The target is the RstB2 protein.

Target sequence: MPLTVVVIGCEHSQGLSKKDDKPYNFAQVNYLAPNKGWSSDKGACQAVGLDKKQIAMSPNPSLVSVFKGLEDEFPLLCELSLDADPENPARNIVVDIKPVEA

Starting binder: SIEEIIQATFERLLDEFPDEDPSDLFKLVDDVFTQSLGPLTPEEYAEQLMNSPYVQSGKGPSLKDEENKKILVEIVAEVLKELQ

The two are predicted to dock like this:
């Protein structure tokens, strides 16, 4: 299930929580999309331009290495491949990236 | 519609978390409902809100506490009941 967006990078975070020493290991893709703004009874945000968005990514070191290989090309229109997160099957995560050929 | 669910959830989160940036709250809600493999239960949506990259990174809404989980479950349950 692909998602085609302008990618600007990824982050992979891991370590031990200061609160309870539980391990954490998560990653996300950073990408750009039009800023939708918002409205409510108490206020509104008229937005112009792009927003930095994030989507969860497999914390797979091989995938991080693929992003690193594309580093000099970001911001780059890419196709992101999504699949169910084995740690949280209710959501999609990014499992692959490839540049969109012009 | 998913747009109605997003809007109603966002409005309730604004009331419950008045110190959080509304743009951060909207982005969180919009992404969770559009990226989920739904339809999900209210508890599952609450888990998605708490496990969102925006919350995990520490750069967005601070929703990690278990007390917040109960609030999120109640909000989503009310929205889904109202808009089903």
């Amino acid at each position: 299930m692909p998602l085609t967006v302008v990618v600007i990078g990824c982050e992979h975070s891991q370590g031990l929580s200061k609160k309870d020493d539980k391990p954490y290991n998560f990653a996300q893709v950073n990408y750009l999309a039009p800023n939708k703004g918002w409205s409510s009874d108490k206020g509104a945000c008229q937005a112009v331009g792009l927003d930095k968005k994030q989507i969860a990514m497999s914390p797979n070191p091989s995938l991080v290495s693929v992003f690193k290989g594309l580093e000099d090309e970001f911001p780059l229109l890419c196709e992101l491949s999504l699949d169910a997160d084995p740690e949280n099957p209710a959501r999609n995560i990014v499992v692959d990236i490839k540049p969109v050929e012009a | 519609s998913i747009e109605e669910i997003i809007q109603a959830t966002f409005e309730r989160l604004l009331d419950e978390f008045p110190d959080e940036d509304p743009s951060d709250l909207f982005k969180l809600v919009d992404d969770v409902f559009t990226q989920s493999l739904g339809p999900l239960t209210p508890e599952e949506y609450a888990e998605q809100l708490m496990n969102s990259p925006y919350v995990q990174s520490g750069k967005g809404p601070s929703l990690k506490d278990e007390e917040n989980k109960k609030i999120l479950v109640e909000i989503v349950a009310e929205v889904l009941k109202e808009l089903q």

None of these binders was made or assayed, so every structure and effect on binding is a prediction.

## Variant 1: positions 27 and 37

Changing binder lysine 27 to serine and leucine 37 to alanine was predicted to hurt binding. Lys27 had paired with target Asp51 and hydrogen-bonded to the Lys52 backbone, while Leu37 had rested against target Ala84, Ala90, Arg91 and Asn92. The shorter side chains probably gave up much of this, but the variant could not be placed reliably. The starting binder remained the parent sequence.

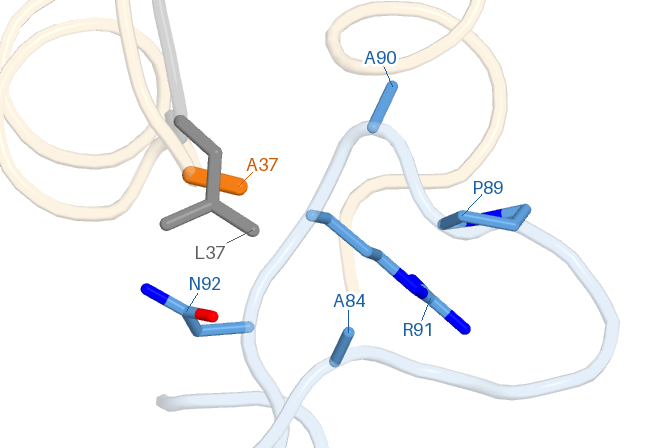
Leucine 37 to alanine near target Ala84 and Pro89 to Asn92, with the old side chain gray, the new one orange and target residues blue. Throughout, dashed lines are the polar contacts of just the one model drawn; the text follows the consensus of the predictions, so the two can differ.

## Variant 2: positions 11 and 57

Relative to the parent sequence, glutamate 11 to glutamine with serine 57 to asparagine favored the modelled complex. In the binder's first helix, Glu11 had sat near the like charge of target Asp41, whereas neutral glutamine hydrogen-bonded to that residue's side chain and backbone. In the fourth helix, Asn57 hydrogen-bonded to target Gln54, which serine had only grazed. Either change could account for the gain, and both were kept.

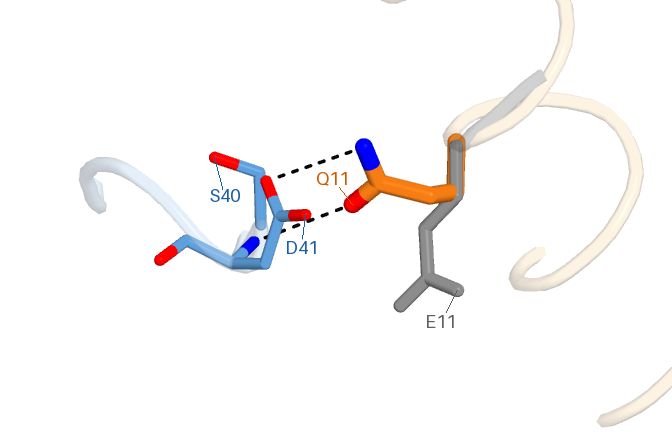
Glutamate 11 to glutamine beside target Ser40 and Asp41.

## Variant 3: positions 35 and 37

Binding was computed for glutamine 35 to phenylalanine with leucine 37 to valine, and it improved. Gln35 had touched target Ile55; the ring also reached Leu3 and Leu82, a hydrophobic patch, and its backbone hydrogen-bonded to that of target Asn92. In the adjoining binder loop, Val37 let go of target Ala84 but held the backbone bond to Ala90. Binder Asp31 lost its salt bridge to target Lys53, apparently an affordable cost. Both changes were carried forward.

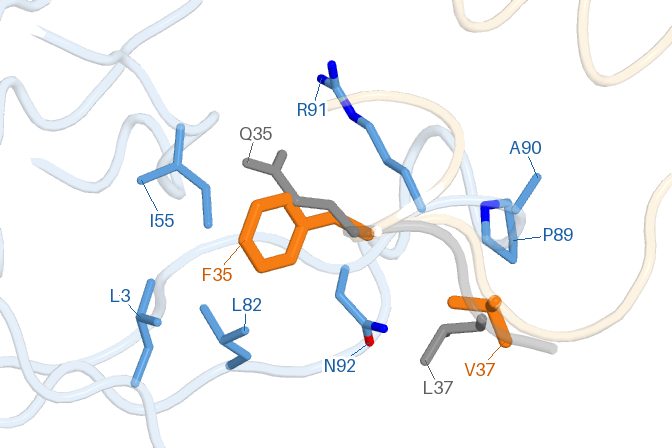
Glutamine 35 to phenylalanine and leucine 37 to valine among target Leu3, Ile55, Leu82 and Pro89 to Asn92.

## Variant 4: positions 54 and 56

Tyrosine 54 to valine with glutamine 56 to phenylalanine was predicted to hurt binding badly. In the fourth helix, Val54 still packed against the target but lacked tyrosine's hydrogen bond to the target Gln54 backbone. Phe56 found no stable partner, whereas glutamine had lain against target Phe26. The extra hydrophobicity seemingly could not replace those contacts, and neither change was kept.

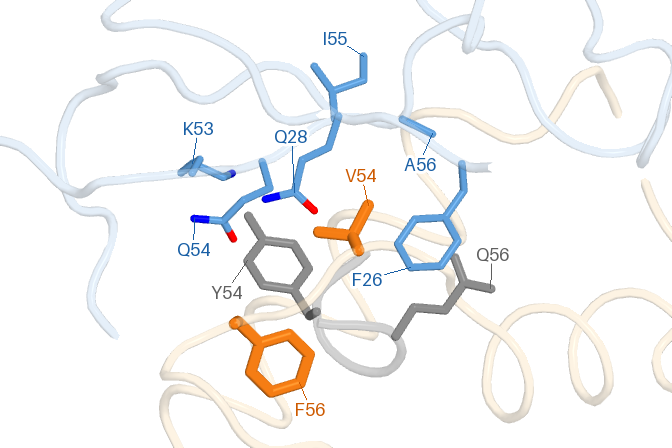
Tyrosine 54 to valine and glutamine 56 to phenylalanine near target Phe26, Gln28 and Lys53 to Ala56.

## Variant 5: position 22

Against the parent sequence, proline 22 to tyrosine disfavored the predicted complex and was dropped. Both residues packed against target Trp38 from the second helix, so the larger ring found no new partner. Elsewhere, binder Tyr54 lost touch with target Lys53, but the contacts did not clearly explain the result.

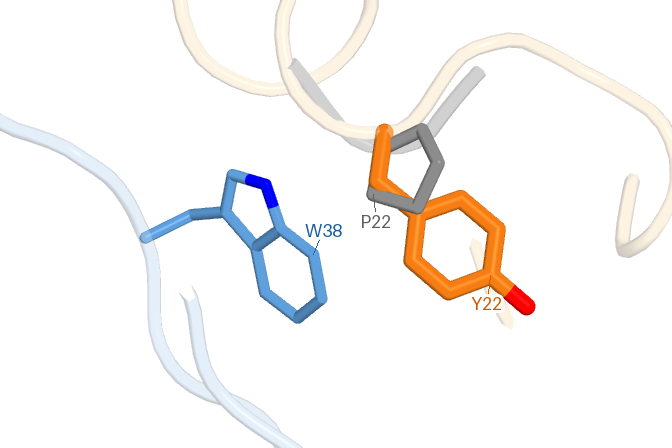
Proline 22 to tyrosine beside target Trp38.

## Variant 6: position 30

Binding was modelled for aspartate 30 to asparagine, and it fell sharply. From the second helix, Asp30 had formed salt bridges with target Lys36 and Lys53. The amide, similar in size but neutral, hardly reached either, which suggested that the charge was what mattered. Aspartate stayed.

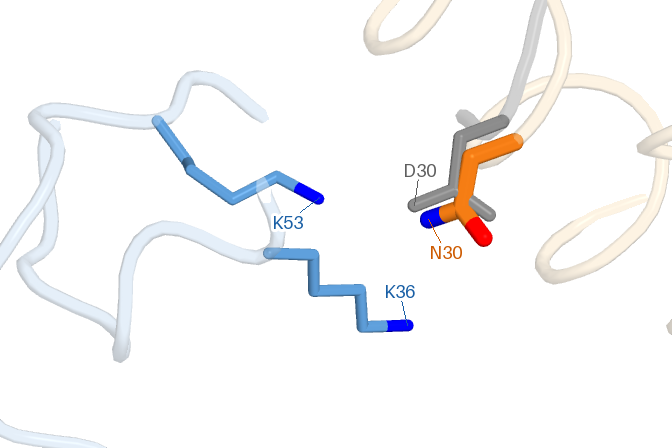
Aspartate 30 to asparagine near target Lys36 and Lys53.

## Variant 7: positions 37 and 57

Valine 37 to alanine with asparagine 57 to glutamine was expected to weaken binding. Ala37 retained the backbone bond to target Ala90 but no longer packed against Asn92. Gln57 hydrogen-bonded to target Glu11 as well as Gln54, while binder Lys27 lost its bond to the target Lys52 backbone. Thinner loop packing may have contributed, and the pair was discarded.

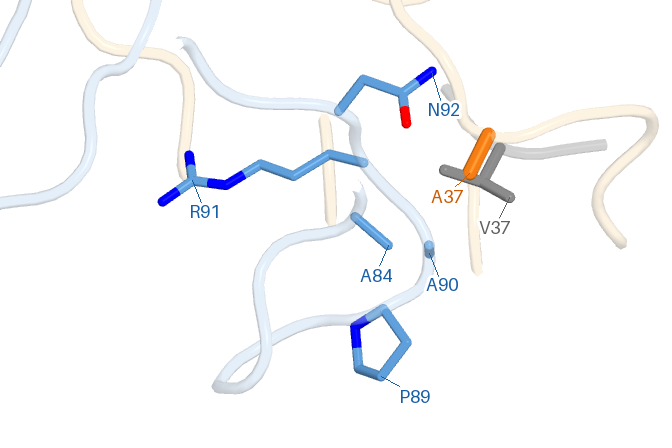
Valine 37 to alanine near target Ala84 and Pro89 to Asn92.

## Variant 8: positions 10 and 11

Compared with the parent sequence, phenylalanine 10 to leucine with glutamine 11 to glycine made the computed complex less favorable. Leu10 still met target Trp38, but glycine gave up the hydrogen bonds to target Asp41, and binder Gln7 lost its bond to the target Ser39 backbone. Glycine may also have loosened the helix. Neither change was retained.

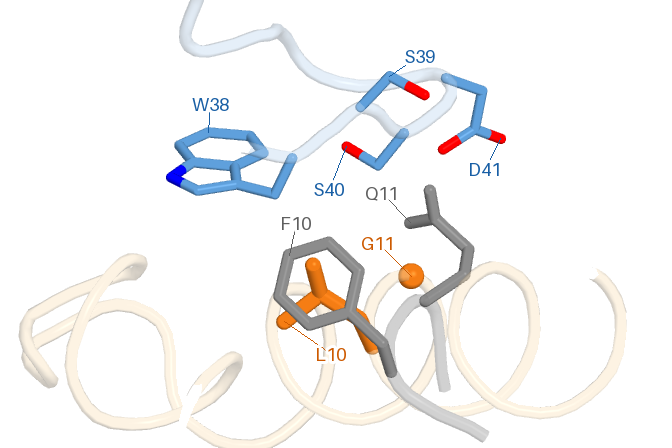
Phenylalanine 10 to leucine and glutamine 11 to glycine along target Trp38 to Asp41.

## Variant 9: positions 35 and 53

Binding was predicted for phenylalanine 35 to aspartate with proline 53 to tyrosine, and it was much poorer. No dependable bound arrangement emerged. Aspartate would have brought a charge to the hydrophobic patch around target Ile55, and tyrosine may have been too bulky where proline had met target Gln28, Ile55 and Ala56. The parent sequence stood.

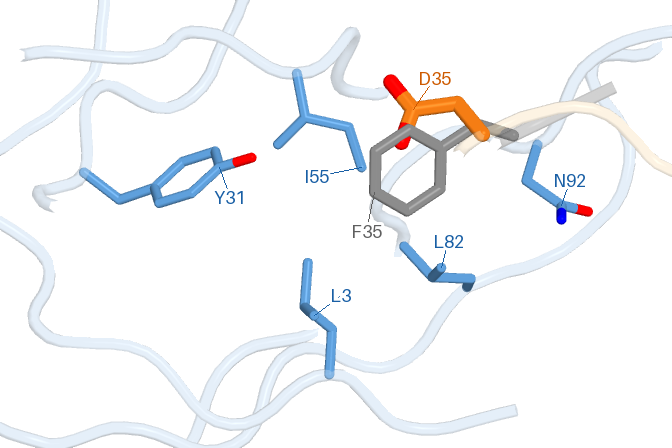
Phenylalanine 35 to aspartate near target Leu3, Tyr31, Ile55, Leu82 and Asn92.

## Variant 10: positions 37 and 57

Valine 37 to leucine with asparagine 57 to arginine greatly reduced predicted binding and was set aside. Val37 had fitted against target Ala90 to Asn92 and Asn57 had bonded to target Gln54, but the variant's placement was too uncertain to read. Leucine had been accommodated in the starting binder, so its size alone was an incomplete explanation.

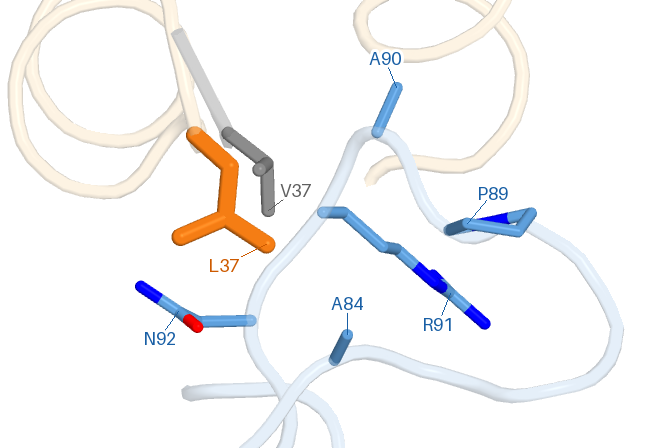
Valine 37 to leucine near target Ala84 and Pro89 to Asn92.

## Variant 11: positions 27 and 54

Relative to the parent sequence, lysine 27 to glutamate with tyrosine 54 to phenylalanine was predicted to disfavor association. The charge reversal removed the salt bridge to target Asp51 and the bond to the Lys52 backbone. Phe54 still leaned on target Gln54 but, lacking the hydroxyl, made no hydrogen bond to its backbone. Either loss could have mattered, and both changes were dropped.

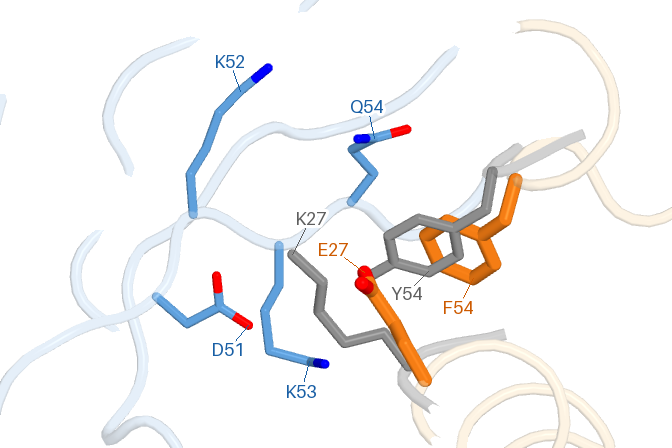
Lysine 27 to glutamate and tyrosine 54 to phenylalanine along target Asp51 to Gln54.

## Variant 12: positions 30 and 54

Binding was computed for aspartate 30 to alanine with tyrosine 54 to lysine, and it dropped steeply. Alanine abandoned the salt bridges to target Lys36 and Lys53, again pointing to a need for an acid there. Lys54 hydrogen-bonded to target Gln54 but lacked the ring's packing. The parent sequence was unchanged.

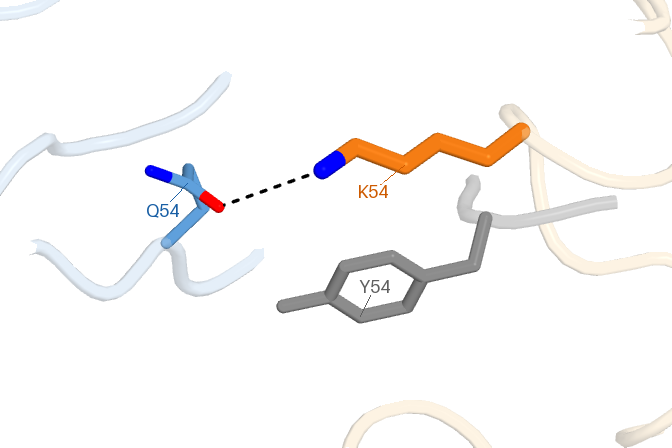
Tyrosine 54 to lysine beside target Gln54, with the old binder superposed on the new pose.

## Variant 13: position 57

Asparagine 57 to methionine was predicted to hurt binding and was not kept. Methionine exchanged the hydrogen bond to target Gln54 for packing against target Phe26. Binder Ser23, Lys27 and Asn51 also lost hydrogen bonds, so the new contact may have come with a wider shift of the binder.

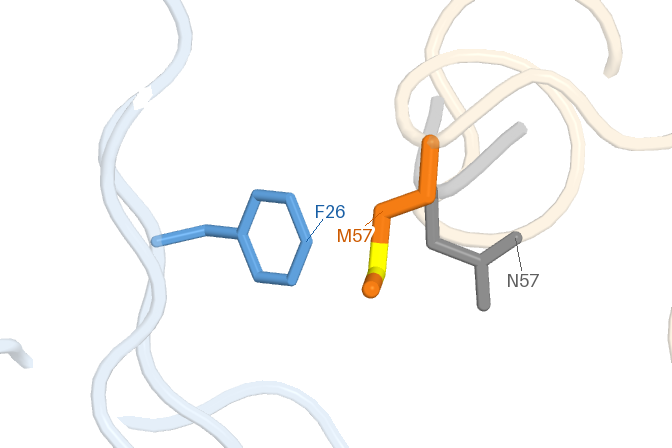
Asparagine 57 to methionine beside target Phe26, with the old binder superposed on the new pose.

## Variant 14: positions 37 and 56

Set against the parent sequence, valine 37 to leucine with glutamine 56 to aspartate strongly disfavored the modelled complex. With no trustworthy pose, the cause remained open. Leucine may have crowded the target loop around Ala90, and aspartate would probably be a poorer neighbor than glutamine for target Phe26. Neither went forward.

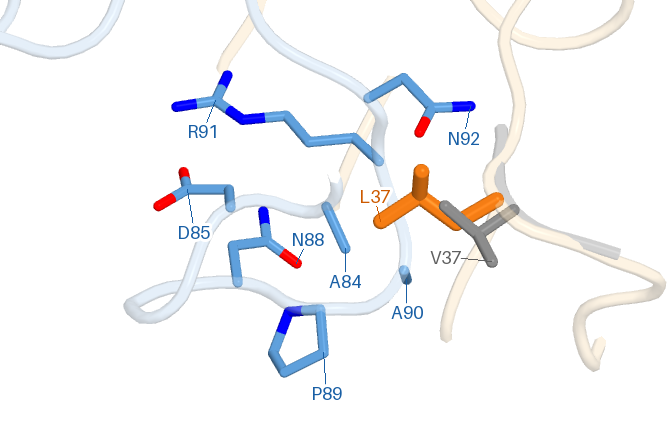
Valine 37 to leucine near target Ala84, Asp85 and Asn88 to Asn92, with the variant superposed on the earlier design's pose.

## Variant 15: positions 35 and 48

Binding was modelled for phenylalanine 35 to methionine with glutamine 48 to isoleucine, and it was far weaker. Met35 held target Ile55 and the Asn92 backbone bond but lost Leu3 and Leu82. In the third helix, Ile48 traded a hydrogen bond to target Asn88 for packing against Ala90 and Arg91. These effects could not be separated, and both changes were discarded.

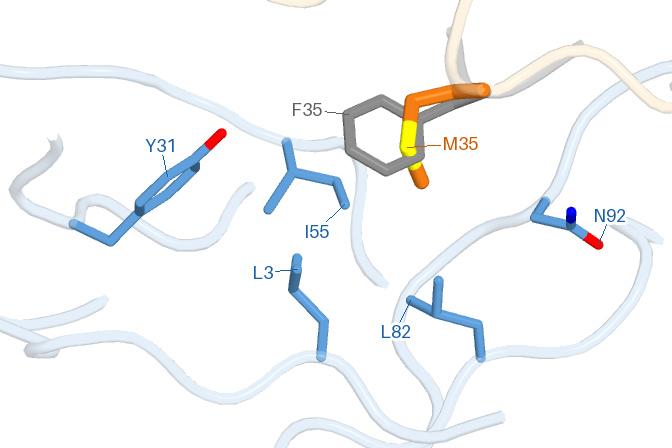
Phenylalanine 35 to methionine near target Leu3, Tyr31, Ile55, Leu82 and Asn92.

## Variant 16: position 11

Glutamine 11 to leucine lowered predicted binding. Leucine preserved the contact with target Ser40, but its side chain could not hydrogen-bond to Asp41. This suggested that the amide contributed more than the mere absence of a negative charge. Glutamine stayed.

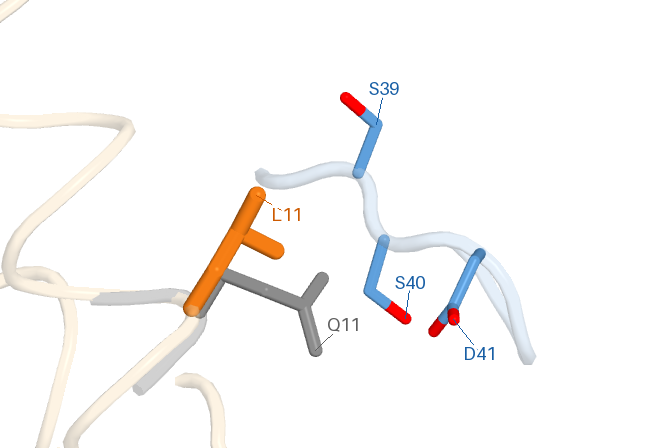
Glutamine 11 to leucine beside target Ser39, Ser40 and Asp41.

## Variant 17: position 30

Relative to the parent sequence, aspartate 30 to glutamate favored the predicted complex. Glutamate maintained the salt bridges to target Lys36 and Lys53 and also packed against Lys36, a contact that binder Phe26 gave up. The longer acid may have reached the lysines more comfortably, and it joined the parent sequence.

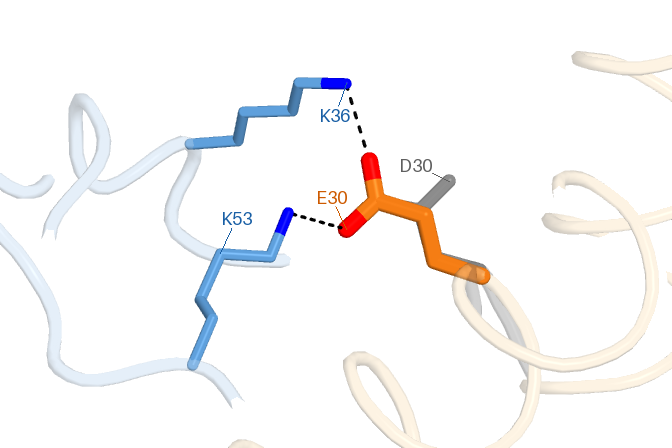
Aspartate 30 to glutamate near target Lys36 and Lys53.

## Variant 18: positions 35 and 53

Binding was computed for phenylalanine 35 to threonine with proline 53 to valine, and it improved. Thr35 lost target Leu3 and Leu82 but retained Ile55 and the backbone pairing with Asn92, so the ring was dispensable in this combination. Pro53 had by then touched only target Gln28 and Ala56, and valine added Gln54 and Ile55. That broader packing may have offset the losses, though neither change was tried alone. Both were kept.

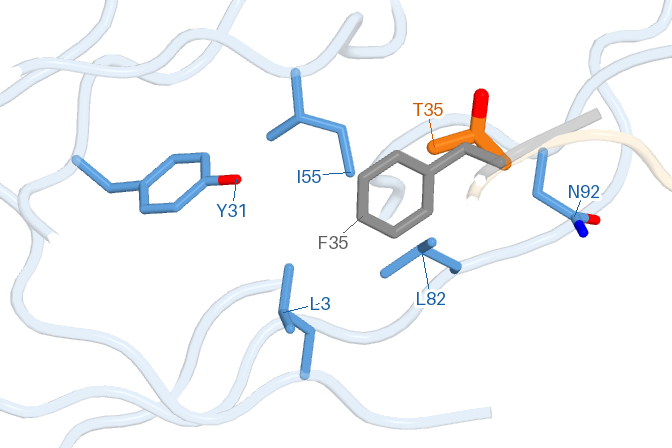
Phenylalanine 35 to threonine near target Leu3, Tyr31, Ile55, Leu82 and Asn92.

## The resulting binder

Variant 18 was the best overall and was predicted to bind far better than the start. It carried the new residues Gln11, Glu30, Thr35, Val37, Val53 and Asn57.

Final binder: SIEEIIQATFQRLLDEFPDEDPSDLFKLVEDVFTTSVGPLTPEEYAEQLMNSVYVQNGKGPSLKDEENKKILVEIVAEVLKELQ

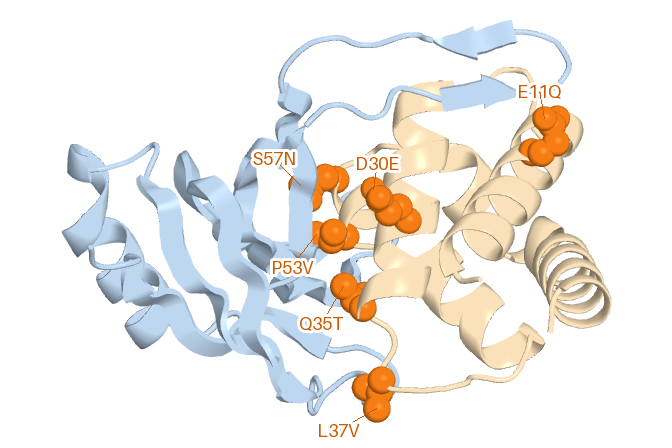
The final complex, with the target pale blue, the binder pale orange and side chains that differ from the start as orange spheres.

## What the predictions favored

Along the binder's second helix, the predictions favored complementary charges: lysine at 27 facing target Asp51, and an acid at 30, preferably glutamate, facing target Lys36 and Lys53. Binder Phe10, Pro22 and Phe26 covered target Trp38, while glutamine at 11 offered hydrogen bonds to target Asp41.

Binder positions 35 and 37 paired with the target backbone at Asn92 and Ala90. Valine was favored at 37, and phenylalanine or threonine served at 35, the latter alongside valine at 53. The best design also kept Gln56 against target Phe26, and hydrogen-bonding side chains at Gln48, Tyr54 and Asn57, which met target Asn88, the Gln54 backbone and, in the final model, Gln28, respectively.

Single changes argued against neutralizing position 30, putting hydrophobic residues at 11 or 57, or placing tyrosine at 22. Paired changes argued, less directly, against losing Lys27 or Tyr54, putting an acid at 35, or replacing Val37 with alanine or leucine.